# Minibinder variants against UPF0201 protein AKJ45_00070

The target is UPF0201 protein AKJ45_00070, from candidate division MSBL1.

Target sequence: MRIEVRAKVHHTEDPDKIKDVIRKIFPNMNIGLEEDSVMGRNSSLDSLEQLKNKLRLQAIRDSARSVMLEGRKNNSLSFMLNRQAATVGKISFSNGETALGPIIVTIESENLDRVVDYLAPSTRGK

Starting binder sequence: SKEVLDELIDVFIGAQQELYKKLDKKKLKKIHKIFNAALVTFDKLDKKSIKKWKKAIKKIRKIVQ

In silico complex, binder last:
């Protein structure tokens, strides 16, 4: 399993502030600056625990599940988070058309359904 | 103020959840456009930004009511 989180750093932005924003949602990432992007990487599902908790507490697991299922391609899934919501520790899904761009999350796994079920279990069967 | 920005974010998050439940892609695109336009410069806490955020809150609430 490979997990990658990426956000573009514009000339006027402080990359350390962007790292801090990412850490609010993904506290255990190996975060560095690569070219013009802040990149976080981890190989463990445990690095997504805070995201899982925020999706539950904000009661948005149904929308998260739909977004993640739509973002599947081969053995990879991707989705975009709104950076402004992330600055206050909240999860909001982006369509990527924001001025500063989104936080892009990419997860590579041989079992993407297990990843989706971990992050956003279906609430309809209960 | 910053409280108006927090309200806009909360209203947008709630609207997304409601519209995903209804599978209403047309309204989802509409609220994204409103939200993205309101947050062009999200780190500016001036009167112009606050007016844009308040207007966006009202528009998004109307779309999901």
């Amino acid at each position: 399993m490979r997990i990658e989180v990426r956000a573009k750093v514009h000339h006027t932005e402080d990359p350390d502030k962007i790292k801090d924003v990412i850490r609010k949602i993904f506290p255990n990432m190996n975060i560095g600056l690569e070219e013009d992007s802040v990149m976080g990487r981890n190989s463990s599902l445990d690095s997504l625990e805070q995201l899982k908790n925020k999706l539950r507490l904000q009661a948005i697991r149904d929308s998260a599940r739909s977004v993640m299922l739509e973002g599947r391609k081969n053995n990879s899934l991707s989705f975009m988070l709104n950076r402004q919501a992330a600055t206050v520790g909240k999860i909001s899904f982006s369509n990527g058309e924001t001025a500063l761009g989104p936080i892009i999350v990419t997860i590579e796994s041989e079992n993407l359904d297990r990843v989706v079920d971990y992050l956003a279990p279906s609430t309809r069967g209960k | 103020s910053k409280e108006v920005l927090d309200e806009l974010i909360d209203v947008f998050i709630g609207a997304q959840q409601e519209l995903y439940k209804k599978l209403d892609k047309k309204k989802l695109k509409k609220i994204h456009k409103i939200f993205n336009a309101a947050l062009v410069t999200f780190d500016k806490l001036d009167k112009k930004s606050i007016k844009k955020w308040k207007k966006a809150i009202k528009k998004i609430r109307k779309i999901v009511q």

All structures and changes in binding described here are computational predictions, and none has been confirmed by measurement.

## Variant 1: F12T/Q16K

F12T/Q16K is predicted to bind far worse than the starting design, which remains the template, the design on which the next edits are made. In the binder's first helix, F12 grazes target S92 and F93, while Q16 hydrogen-bonds to S92 and the F93 backbone. The variant has no reliable pose. Lysine cannot accept hydrogen bonds as glutamine does, and threonine offers less nonpolar surface than phenylalanine, so either edit could be responsible.

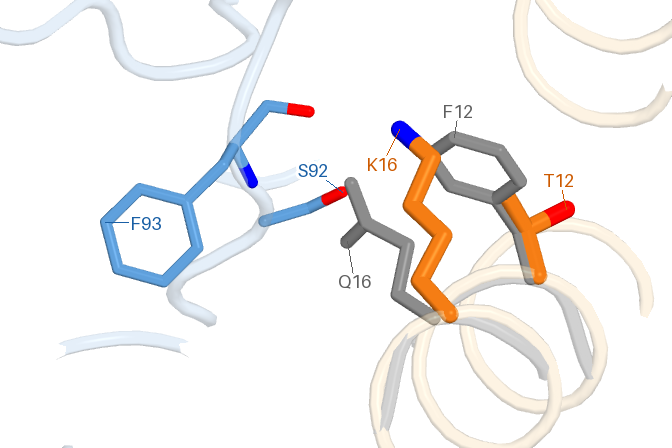
F12T/Q16K near target S92 and F93, with the variant laid onto the earlier pose, old side chains in gray, new ones in orange and target residues in blue. The close-ups each come from a single predicted structure, whose polar contacts are dashed; only those that persist from model to model count as bonds in the text.

## Variant 2: K2R

K2R scores level with the template and is not kept. Neither lysine nor arginine makes a lasting target contact from this position at the start of the first helix, and the positive charge is preserved.

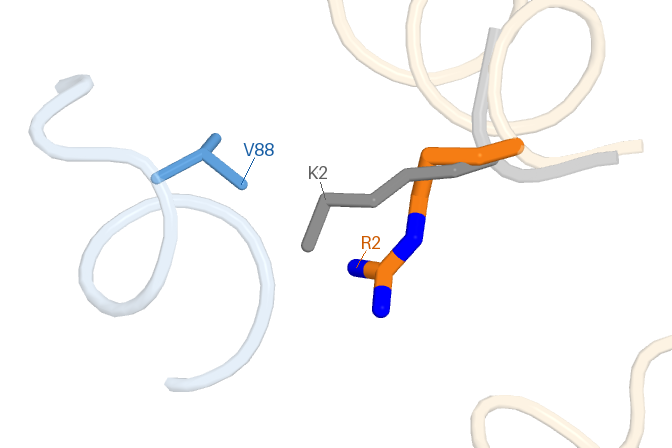
K2R with target V88.

## Variant 3: Q17H

Q17H is predicted to bind better and becomes the template. From the first helix, Q17 packs against target I60 and hydrogen-bonds to the S63 side chain and the backbone of A59 and S63. Histidine gives up the backbone bonds, but keeps the I60 contact and the S63 side-chain bond and also packs against S63. Nearby, binder Q16 loses its bond to target S92 and settles against F93, while binder Y20 leaves target S66. A flat ring that can both pack and hydrogen-bond may suit this partly nonpolar site.

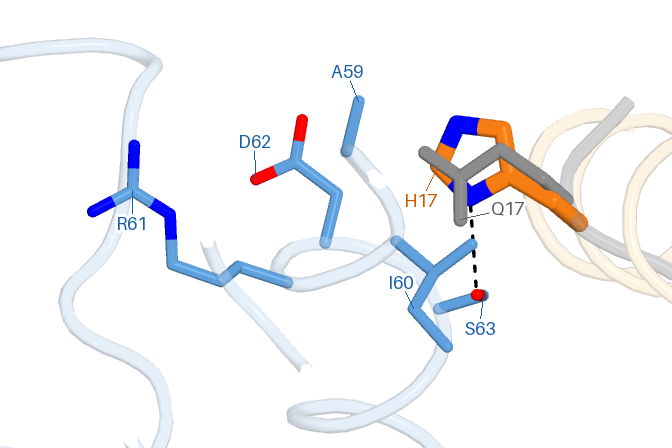
Q17H beside target residues A59 through S63.

## Variant 4: K2R

On the H17 template, K2R again has a neutral predicted effect and is left out. Arginine now brushes target V88, where lysine has no persistent contact, but so light a touch appears to add little.

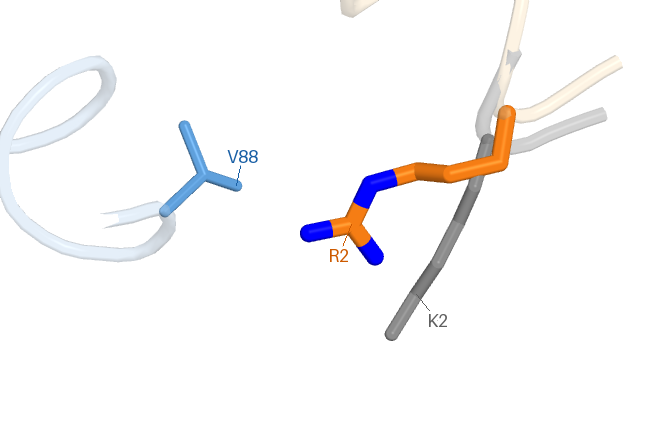
K2R on the H17 template, with target V88.

## Variant 5: I13T/Y20K/F35L

I13T/Y20K/F35L scores far below the template and is discarded. In the template's first helix, I13 lies against target K90 and S92, and Y20 against S63 and V67. F35, in the second helix, lightly touches target N82 and S92. The variant cannot be placed with confidence. Together the edits remove aromatic rings and make a packing position polar, which plausibly erodes the binding face, although their separate effects are unknown.

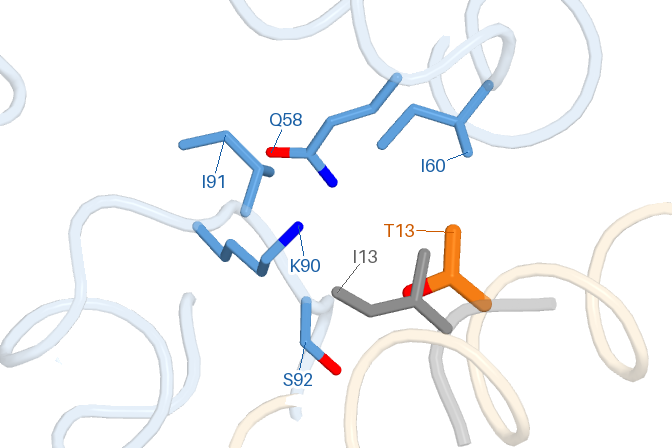
I13T among target Q58, I60, K90, I91 and S92.

## Variant 6: K2P/H17E/N36D

The predicted effect of K2P/H17E/N36D is strongly negative, and the template stands. Binder K2 has no stable contact, but H17 engages target I60 and S63, and N36, in the second helix, hydrogen-bonds to target N95 and packs against T98. No dependable pose emerges. Placing carboxylates at both contact sites may be costly, since charged groups resist losing their water, though the proline cannot be ruled out.

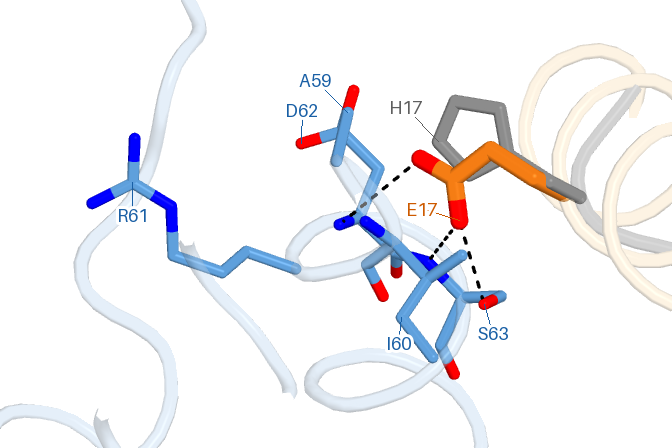
H17E beside target residues A59 through S63.

## Variant 7: H17D

H17D is predicted to bind worse and is not carried forward. Aspartate retains histidine's packing against target I60 and S63 and its hydrogen bond to S63, and even adds a backbone hydrogen bond to that serine. The contacts therefore do not explain the decline. One possibility is that a negative charge sits poorly beside nonpolar I60 and acidic D62 of the target, which would also fit the variant containing H17E.

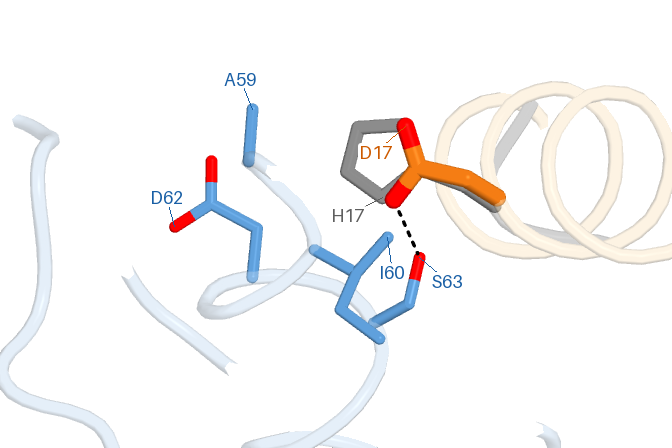
H17D with target A59, I60, D62 and S63.

## Variant 8: L39F/F42V

L39F/F42V scores about the same as the template, which is retained. At position 39, in the binder's second helix, phenylalanine packs against target Q84 as leucine does. In the following loop, F42 also rests on Q84, whereas valine contacts target L100. This patch seems to tolerate a different pair of hydrophobic side chains, although a gain from one edit could mask a loss from the other.

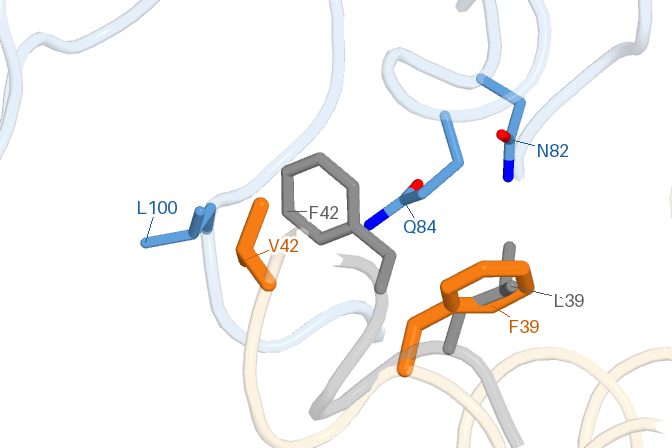
L39F/F42V with target N82, Q84 and L100.

## Variant 9: Y20R/H32V

Y20R/H32V is predicted to bind much worse and is dropped. In the template, Y20 covers target S63 and V67, and H32, in the second helix, packs against target N95. The variant yields no trustworthy pose. A flexible, charged arginine may cover V67 less well than a ring, and valine may be too short and nonpolar for N95, but the edits are not tested apart.

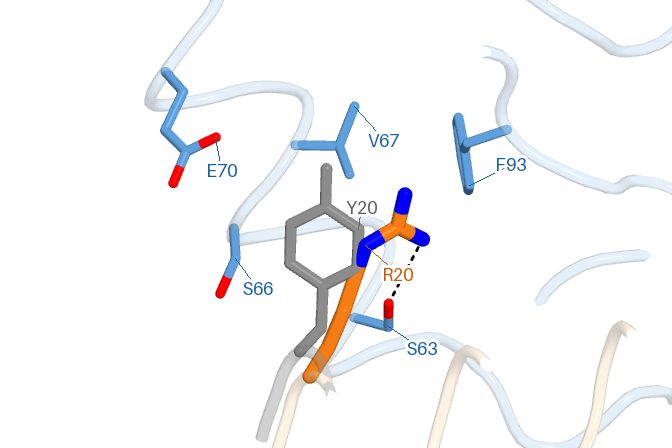
Y20R with target S63, S66, V67, E70 and F93.

## Variant 10: F35Y

F35Y has a positive predicted effect and enters the template. Binder F35 only skims target N82 and S92. Tyrosine keeps these light contacts and extends them to A85, while binder Y20 regains its packing against target S66. The added hydroxyl may suit the polar asparagine and serine, although it forms no hydrogen bond in this model and the small contact changes explain the gain only in part.

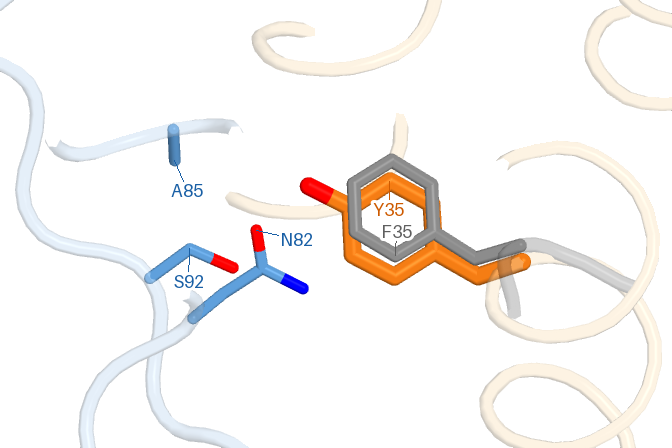
F35Y with target N82, A85 and S92.

## Variant 11: Y20D/N36T

Y20D/N36T scores far below the template and is set aside. Binder Y20 now spans target S63, S66 and V67, and binder N36 still engages target N95 and T98. The variant's position on the target is uncertain. Aspartate removes the ring and would bring negative charge near target E70, while threonine may not reproduce the hydrogen bond to N95. Every charged replacement of Y20 accompanies a steep predicted loss, but always alongside other edits.

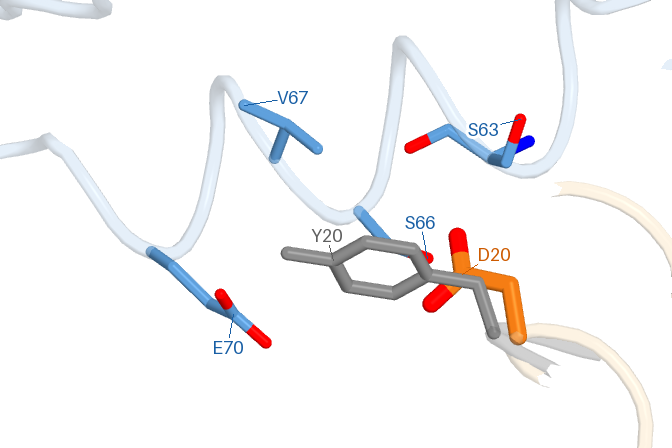
Y20D near target S63, S66, V67 and E70, with the variant laid onto the earlier pose.

## Variant 12: D6E/L45D

D6E/L45D is predicted to bind better, and both edits are carried forward. In the first helix, D6 makes only glancing contact with target V88 and K90, whereas the longer glutamate packs against V88. Binder position 45, in a loop, has no lasting target contact as either leucine or aspartate. Binder Y35 also gains a hydrogen bond to target S92. Glutamate's extra methylene offers a plausible explanation, but an indirect contribution from L45D cannot be excluded.

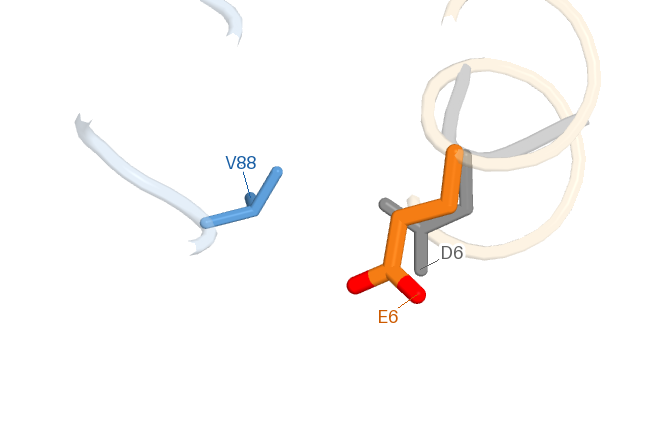
D6E with target V88.

## Variant 13: K2R/V40A/K54E

K2R/V40A/K54E scores above the template and replaces it. Binder K2 and V40, the latter in the second helix, lose their faint contacts with target V88 and A99, respectively. Position 54, in the third helix, has no steady contact before or after, so direct contacts do not account for the gain. K2R alone is neutral on earlier templates, which hints at the other edits. Alanine favors helices and K54E changes the surface charge, but neither effect is isolated.

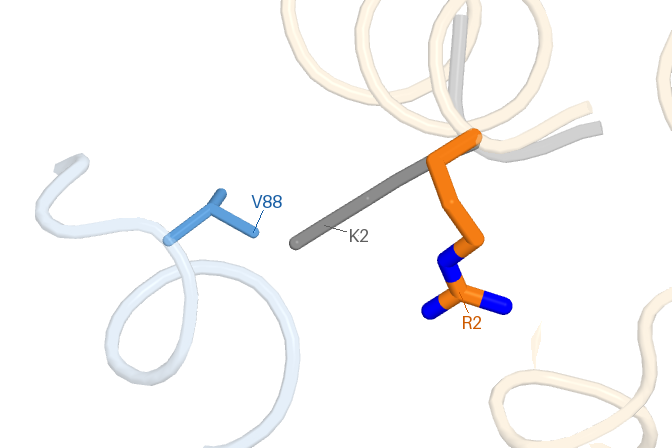
K2R, from K2R/V40A/K54E, with target V88.

## Variant 14: F42Q

The predicted effect of F42Q is large and negative, so F42 stays. From the binder's loop, phenylalanine packs against target Q84 and T87, while glutamine merely grazes A99. Binder I9 and D10 also lose their packing against target K90. New polar contacts do not compensate: binder Q16 and Y35 hydrogen-bond to target S92 and N82, respectively, and binder K25 forms a salt bridge with target E70. Since valine is tolerated here alongside L39F, the likely requirement is hydrophobic packing in this patch, not necessarily a ring at position 42.

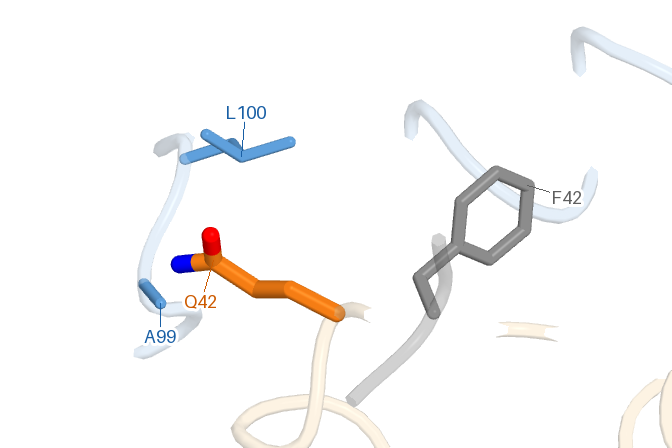
F42Q with target A99 and L100, showing the old binder laid onto the new pose.

## Variant 15: G14P/K48A/K52L

G14P/K48A/K52L is predicted to bind far worse and is not adopted. None of the original residues has a persistent target contact, yet the variant lacks a credible pose. G14 lies within the first helix, between the contact residues I13 and H17, where proline would break backbone hydrogen bonding and could distort the binding face. The lysine replacements in the third helix may also contribute.

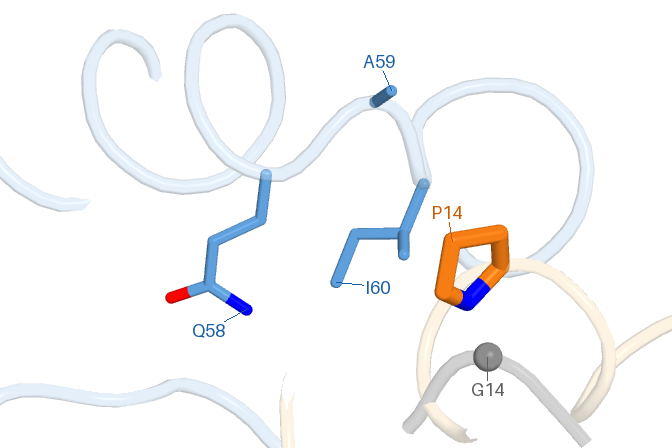
G14P near target Q58, A59 and I60.

## Variant 16: G14P/K44R

G14P/K44R scores far below the template, which is unchanged. Neither G14 nor the loop residue K44 steadily contacts the target, and again no pose is predicted with confidence. K44R is a conservative exchange, so the proline shared with the previous variant is the likelier cause, though it is never tested alone.

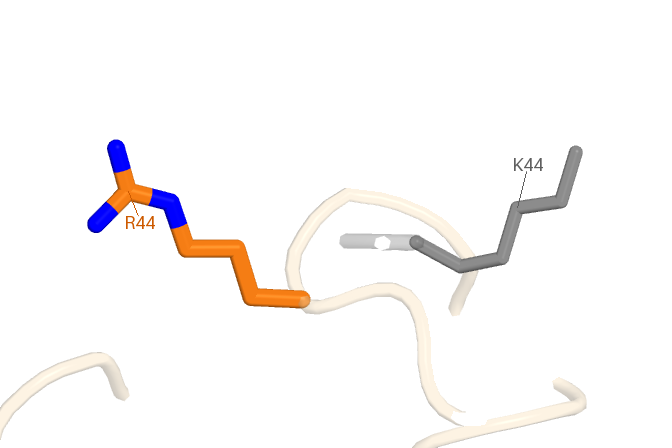
K44R, with the variant laid onto the earlier pose and no target residue close enough to be drawn.

## Final design

The best design overall is variant 13, which carries K2R/D6E/Q17H/F35Y/V40A/L45D/K54E. It is predicted to bind far better than the starting design, and its interface is modelled with confidence.

Final binder sequence: SREVLEELIDVFIGAQHELYKKLDKKKLKKIHKIYNAALATFDKDDKKSIKKWEKAIKKIRKIVQ

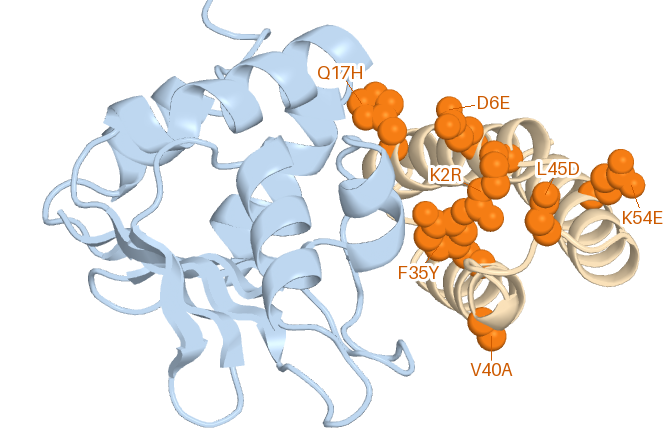
The final complex, with the target in pale blue, the binder in pale orange and side chains that differ from the start as orange spheres.

## What the predictions favor against this target

The predictions favor an unbroken first helix that combines nonpolar packing with hydrogen bonding. Binder I9 packs against target A85 and K90, I13 against I60 and K90 through S92, and D10 forms a salt bridge with K90, though I9 and D10 are never varied. Binder Q16 supplies an amide to the target F93 backbone. At position 17, histidine is preferred to glutamine or aspartate against target I60 and S63. Binder Y20 lays its ring over target S63, S66 and V67 and hydrogen-bonds to E70.

In the second helix, polar H32 and N36 meet target S94, N95 and T98, and tyrosine is preferred to phenylalanine at position 35. Hydrophobic residues at binder positions 39 and 42 cover target Q84 and T87. The edits at positions 2, 6, 40, 45 and 54 are favored only as parts of combinations.

The clearest changes to avoid are aspartate at position 17 and glutamine at position 42, each predicted to weaken binding on its own. Combined edits also argue against proline at position 14, charged residues at position 20, and replacing the side chains at positions 12, 13, 16, 32 and 36 with those tried here. Additional polar contacts alone do not ensure better predicted binding.